A methionine lay midway along the target strand that paired with this binder, offering both backbone hydrogen bonds and a nonpolar side chain to pack against. The target was an ArsR family transcriptional regulator from Thermoproteota, and the binder a 92-residue minibinder. All structures and binding effects described here were predicted, not measured.

Target sequence: MASAKKKKRTSEKEEETSNKIESKLRVLYSDKEVVVMTAPNEEELKQILLDLLSEKPMNLKELHSYLSGIASEDKIRKALSDLAEKNMVTMLEDGRYAKLG

Starting binder: SYEEKLRLAYEFAAMIKKLIPKYTEDTIKELAEDVVKEFEKQGFTLLKFEDNPDPDIDVLIAVRKGNLTVNVFFAYDEKEGMIKVRVVLKFN

Here is the predicted structure of the unmutated complex.
């Protein structure tokens, strides 16, 4: 069975996912060198988390890596808890969160 | 207000863009230090200065004035051969 695969898939996927997050934030200024944006409020954070989880299930550390400096782990954990209470996400046995529906 | 946020964003971007050409990948920490000094001239207080807090981030600073916290992320983009800066405004 052939096992050759493209080695750059992870880098390209992470860059694409980061671009989707930036499109969900309120970008106020953008050029080649500098981007200025506002941090999301609680509802915007929940929507960003749902968008991230629509790509694949992720654990807290993975979600936080996309949101470093934008939302703390505690705020992400609270937002995920709120989403789980509304049956919009669930935690898998391995600790990753997954979007429901 | 949205208009005030835009004014701040353009002001911060202009200040940072004026500094970037003076630095290279090897001196990105000095760039961050000068950005802190420019914020301090405007009345901000330094809350955090972190060297390489994440593999993709060379320096992170946080400054605060009143109800505004500004997080600034500095990274050298090897693909494009240039310094890139991301600024995140947090309001209370």
């Amino acid at each position: 069975m052939a096992s050759a695969k493209k080695k750059k898939r992870t880098s390209e996927k992470e860059e694409e996912t980061s671009n989707k997050i930036e499109s969900k934030l309120r970008v106020l200024y953008s050029d080649k060198e500098v981007v200025v944006m506002t941090a999301p409020n609680e509802e915007e954070l929940k929507q960003i988390l749902l968008d991230l989880l629509s790509e694949k299930p992720m654990n807290l550390k993975e979600l936080h890596s996309y949101l470093s400096g934008i939302a703390s782990e505690d705020k992400i954990r609270k937002a995920l808890s709120d989403l789980a209470e509304k049956n919009m996400v669930t935690m898998l046995e391995d600790g990753r969160y997954a979007k429901l529906g | 207000s949205y208009e005030e946020k835009l004014r701040l964003a353009y002001e911060f971007a202009a200040m940072i863009k004026k500094l970037i050409p003076k630095y290279t990948e090897d001196t990105i920490k000095e760039l961050a230090e000068d950005v802190v000094k420019e914020f301090e001239k405007q009345g901000f207080t330094l809350l955090k200065f972190e060297d390489n807090p994440d593999p993709d981030i060379d320096v992170l600073i946080a400054v605060r004035k009143g109800n505004l916290t500004v997080n600034v992320f500095f990274a050298y983009d090897e693909k494009e051969g240039m310094i890139k800066v991301r600024v995140v405004l947090k309001f209370n």

At the start, binder strand 4 ran alongside target residues Glu33 to Ala39, including that methionine, Met37. Binder helix 1 covered target Leu28, Tyr29, Val34 and Val36. Below, residues belong to the binder unless labelled as the target's.

## Trial 1: K90E

Lys90, on strand 4, rested against target Ala39. With glutamate there, predicted binding was far stronger. Glu90 kept that contact and formed a salt bridge with target Lys75, so matching the nearby positive charge probably drove the gain. The binder also shifted, bringing Pro55 against target Lys8 and Arg9, and Asn71 against target Gly69. This design became the running best.

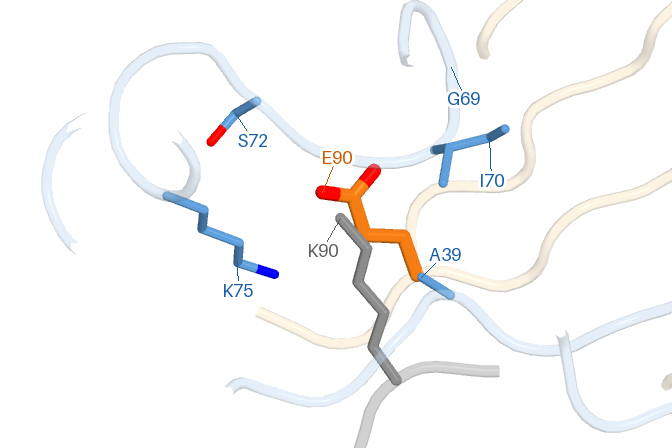
K90E with target Ala39 and Lys75, showing the old side chain in gray, the new one in orange and target residues in blue. These views use one predicted model apiece and draw its polar contacts as dashes; the text counts only contacts that most of the models share.

## Trial 2: A13I/K17Y

On helix 1, Ala13 touched target Tyr29, while Lys17 lay on target Val34 and formed salt bridges with target Asp31 and Glu33. The variant underperformed the running best in silico. Ile13 additionally reached target Val36, Tyr17 traded the bridges for a hydrogen bond to target Asp31, and Ile16 left target Val34. The added bulk may have disturbed how the helix sat.

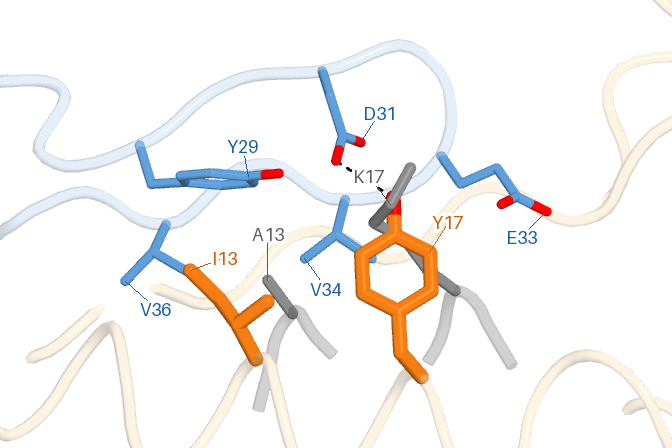
A13I/K17Y with target Tyr29, Asp31, Glu33, Val34 and Val36.

## Trial 3: E25Y/V88Y

Loop residue Glu25 had no lasting target contact, and Val88, on strand 4, touched target Ala39. The two tyrosines were computed to be highly unfavorable. Yet Tyr25 hydrogen-bonded to the backbone of target Lys5, and Tyr88 bonded to target Glu22 while meeting target Leu25, Met37 and Ile70. A ring at 88 may have crowded the paired strands, though this trial did not isolate it.

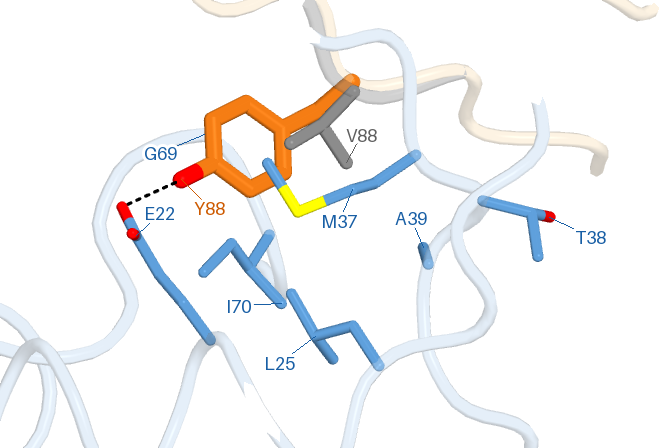
V88Y with target Glu22, Leu25, Met37, Ala39 and Ile70.

## Trial 4: K17Q

Glutamine replaced Lys17, the helix 1 partner of target Asp31 and Glu33. Predicted binding was essentially unchanged, and the running best stood. Gln17 hydrogen-bonded to both acids and still touched target Val34, suggesting that a positive charge was dispensable here.

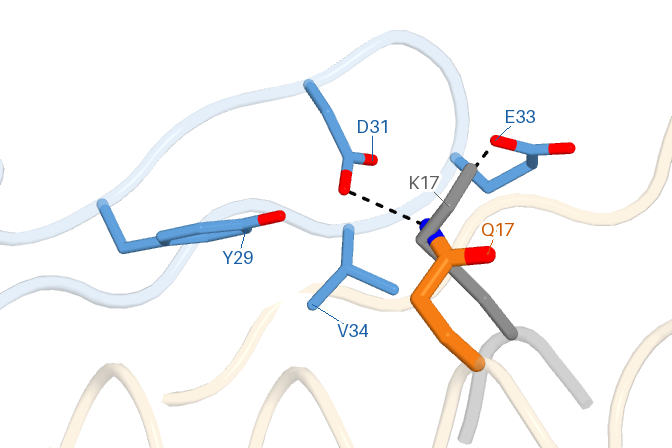
K17Q beside target Asp31, Glu33 and Val34.

## Trial 5: K5R/Y10N

Lys5 and Tyr10 of helix 1 lay against target Leu28 and Tyr29, respectively. The variant performed about as well as the running best in silico and was not kept. Arg5 still touched target Leu28, close to the like charge of target Arg26, while Asn10 only grazed target Tyr29. The ring at 10 appeared to be nonessential.

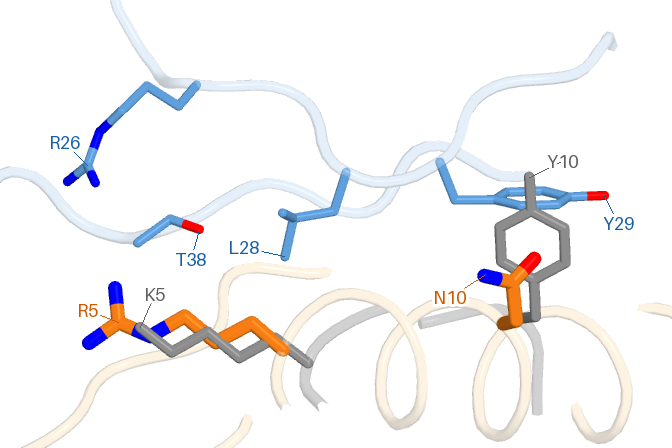
K5R/Y10N with target Arg26, Leu28 and Tyr29.

## Trial 6: K17V/R86Y

Lys17 paired with target Asp31 and Glu33, and Arg86, on strand 4, paired with target Glu22 while touching target Met37. Replacing both was computed to be roughly neutral, and neither change was retained. Val17 touched target Val34, and Tyr86 lay across target Val35 and Met37. Either the lost salt bridges contributed little, or nonpolar packing made up for them.

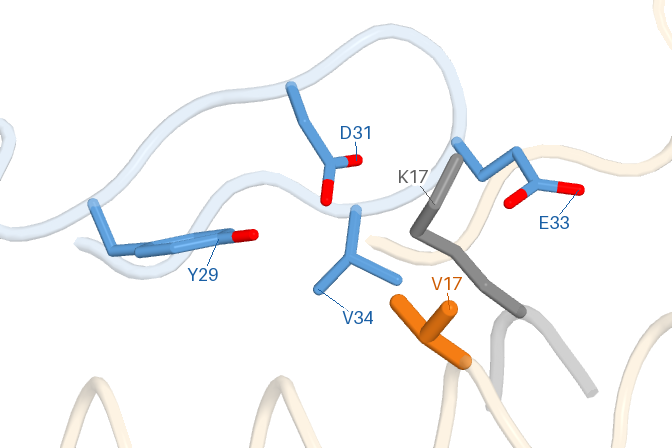
K17V with target Asp31, Glu33 and Val34.

## Trial 7: P55Q/V88F

Loop residue Pro55 contacted target Lys8 and Arg9, and Val88 contacted target Ala39. Predicted binding became far weaker. Gln55 only brushed target Lys6, Lys7 and Lys8, while Phe88 leaned on target Met37. A second large loss with a ring at 88 pointed to crowding, although removing the rigid proline could also have mattered.

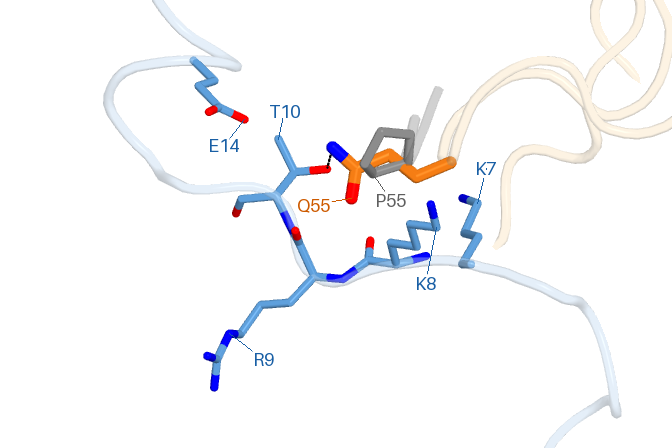
P55Q near target Lys7, Lys8 and Arg9.

## Trial 8: K84Y/R86F

On strand 4, Lys84 skimmed target Lys32 and Glu33, and Arg86 held its salt bridge to target Glu22. The aromatic pair underperformed in silico. Tyr84 met target Val35, and Phe86 met target Leu25, Val35 and Met37. The missing bridge was not a sufficient explanation, since trial 6 had tolerated its loss. Two neighboring rings on one face of the strand may have fitted poorly.

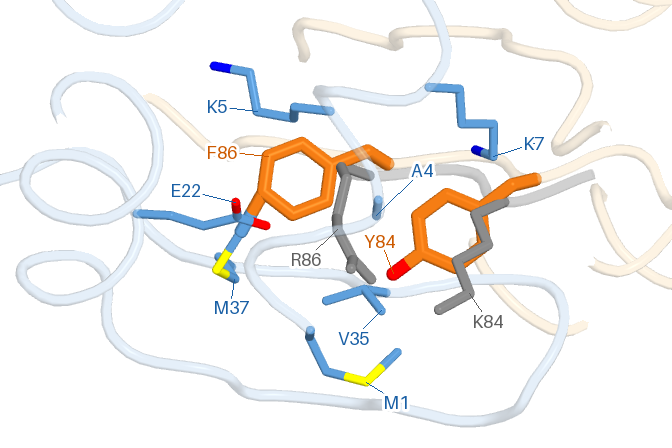
K84Y/R86F with target Glu22, Val35 and Met37.

## Trial 9: V85Y/R86T

Val85 made backbone hydrogen bonds with target Glu33 and Val35, while Arg86 reached target Glu22 and Met37. These changes were computed to be unfavorable. Tyr85 preserved the backbone bonds and pressed against target Glu33 and Val34, but Thr86 scarcely reached the target. Ile16 lost target Val34 and Lys17 lost its bridge to target Glu33, so the tyrosine may have intruded on helix 1.

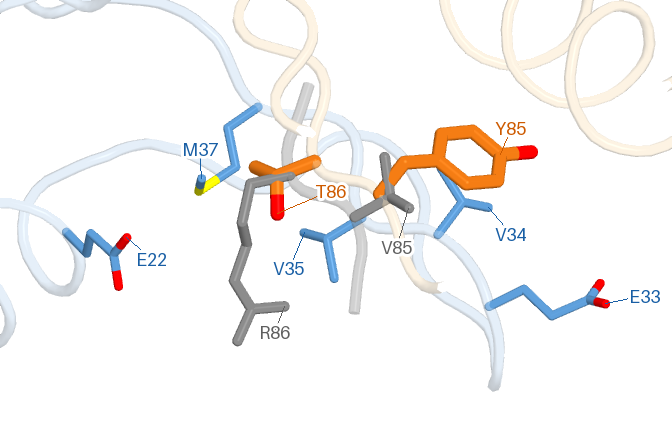
V85Y/R86T with target Glu22, Glu33, Val34, Val35 and Met37.

## Trial 10: D54S/N71D

Loop residue Asp54 had no persistent partner on the target. Asn71, on strand 3, sat against target Gly69 and hydrogen-bonded to its backbone. Predicted binding was much weaker after the changes. Ser54 grazed target Ser68, and Asp71 lost steady contact. A carboxylate is costly to bury and cannot donate a hydrogen bond, which made N71D the likelier cause.

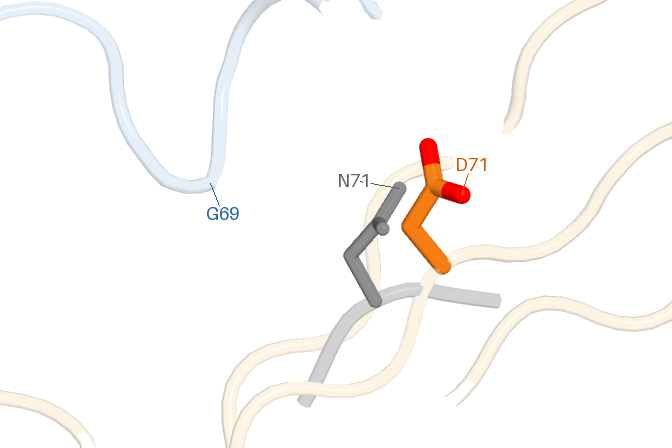
N71D beside target Gly69.

## Trial 11: F73L/E78Y

Phe73, on strand 3, lay on target Gly69, whereas loop residue Glu78 had no regular contact. In silico the variant was about level with the running best, which stayed in place. Leu73 made only glancing contacts around target Gly69, as did Tyr78 with target Lys7. Asn71 lost its hydrogen bond, suggesting that neither that bond nor the ring at 73 was essential.

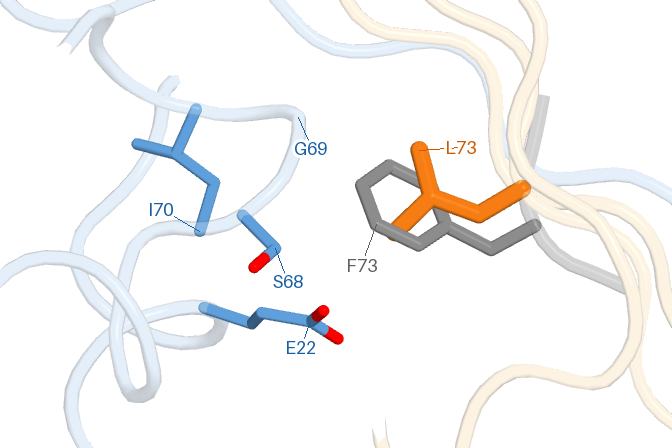
F73L with target Glu22, Ser68 and Gly69.

## Trial 12: V88K

Val88, next to target Ala39, was changed on its own. Lysine was computed to be strongly unfavorable. It gained a salt bridge with target Glu22 and touched target Leu25 and Met37, but Pro55, Phe73 and Glu90 lost contact with target Lys8, Gly69 and Ala39, respectively. Together with trials 3 and 7, this suggested that larger side chains at 88 fitted poorly, whatever contacts they added.

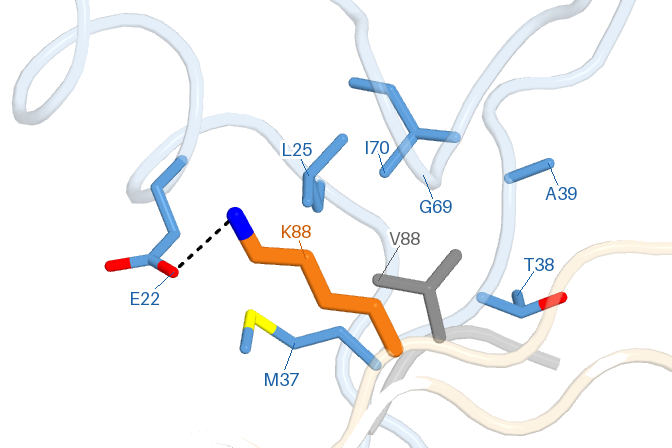
V88K with target Glu22, Leu25, Met37 and Ala39.

## Trial 13: I28W/N71Y

Ile28, on helix 2, made no lasting target contact, and Asn71 adjoined target Gly69. The variant underperformed by a wide margin in silico. Neither new ring engaged the target steadily, and Lys5 and Pro55 lost their packing. As in trial 10, losing asparagine's close fit at 71 was a plausible cause, though Trp28 could have strained the binder's fold.

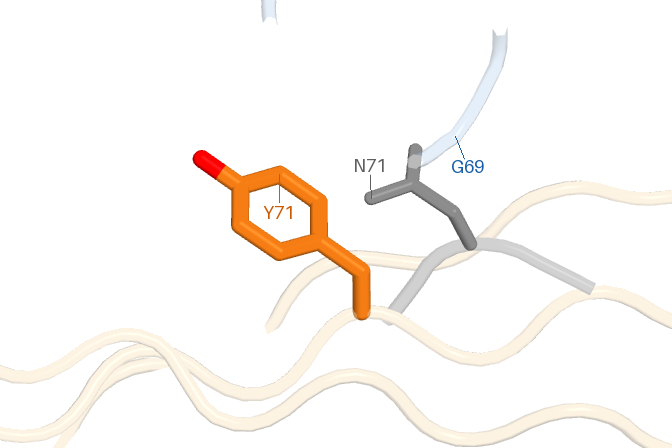
N71Y beside target Gly69.

## Trial 14: D54N/D56F

Neither Asp54 nor Asp56, both in a loop, had a stable target contact. Replacing them made predicted binding stronger, and both changes entered the running best. Phe56 settled against Glu14 and Glu15 on a target helix, Asn54 remained unengaged, and Pro55 left target Lys8 and Arg9. The gain may have come from the ring's packing, from removing negative charge near an acidic surface, or both.

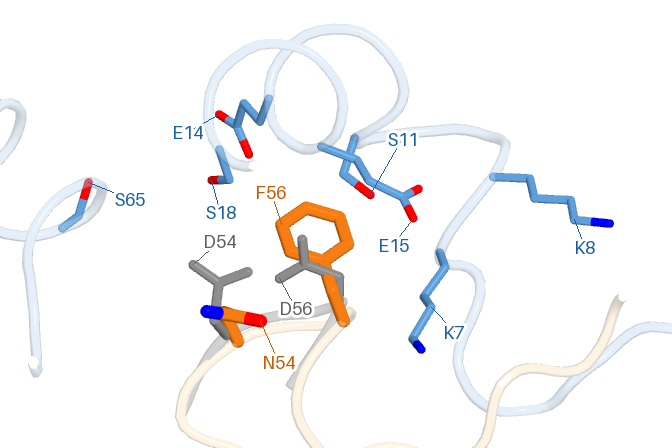
D54N/D56F with target Glu14, Glu15, Ser18 and Ser65.

## Trial 15: K5S/F73T

Lys5 touched target Leu28 near the positive charge of target Arg26, and Phe73 covered target Gly69. The smaller pair outperformed the running best in silico and was carried forward. Ser5 still touched target Leu28, while Thr73 only brushed target Ser68 and Gly69. Asn54 gained a hydrogen bond to the backbone of target Ser65, Phe56 exchanged target Glu15 for target Thr10 and Tyr66, and Asn71 lost its hydrogen bond. Reduced charge repulsion or a better-seated loop could have explained the gain, but the two changes were not separated.

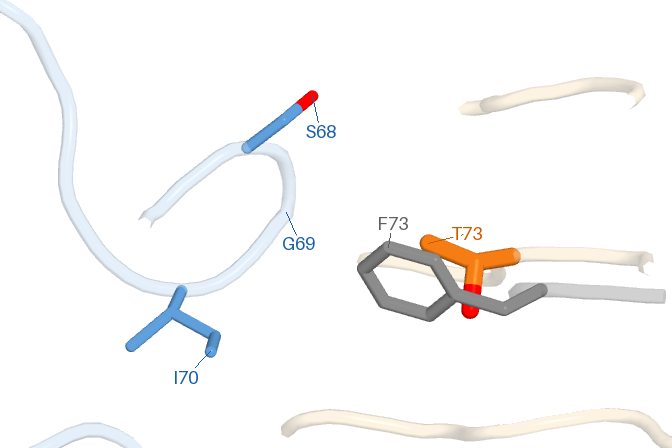
F73T with target Ser68, Gly69 and Ile70.

## Trial 16: N54S

Asn54 touched target Ser65 and hydrogen-bonded to its backbone. Serine left predicted binding about the same, so asparagine stayed. Ser54 kept the contact without the bond, and Glu78 gained a salt bridge with target Arg9. The hydrogen bond was apparently minor or readily offset.

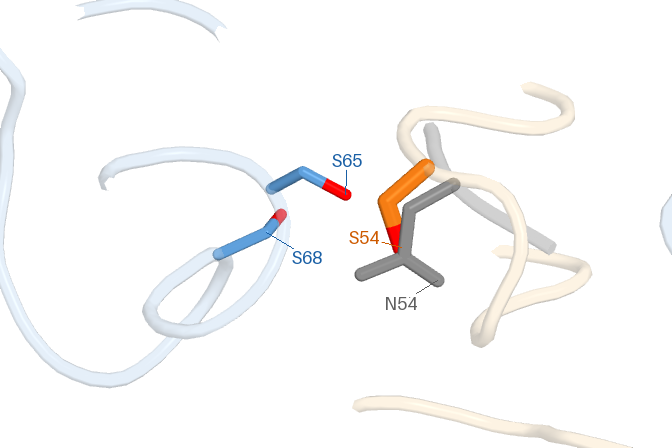
N54S with target Ser65 and Ser68.

## The overall best

The best design came from trial 15 and carried K5S/D54N/D56F/F73T/K90E. Its predicted binding was far stronger than that of the start, and its interface was modelled with confidence.

Final binder: SYEESLRLAYEFAAMIKKLIPKYTEDTIKELAEDVVKEFEKQGFTLLKFEDNPNPFIDVLIAVRKGNLTVNVTFAYDEKEGMIKVRVVLEFN

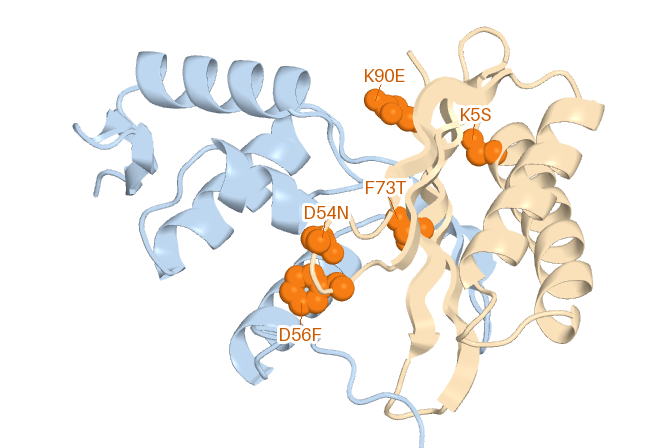
The whole final complex, with the target in pale blue, the binder in pale orange and side chains differing from the start as orange spheres.

## What the predictions favored

The favored interface rested on backbone pairing of Val85, Val87 and Leu89 with target Glu33, Val35, Met37 and Ala39, while helix 1 covered the adjacent nonpolar patch. The predictions preferred an acid at 90 facing target Lys75, a compact valine at 88 and, on the evidence of paired changes, asparagine at 71 against target Gly69. Also as pairs, they favored a neutral polar residue at 54 with phenylalanine at 56, and small polar residues at 5 and 73.

Position 17 did not need a charge, and Arg86 could give way to tyrosine alongside K17V, though no replacement there helped. The changes to avoid were larger side chains at 88, aspartate or tyrosine at 71, and the combinations that added bulk at 13 and 17 or placed tyrosine at 84 or 85 while replacing Arg86.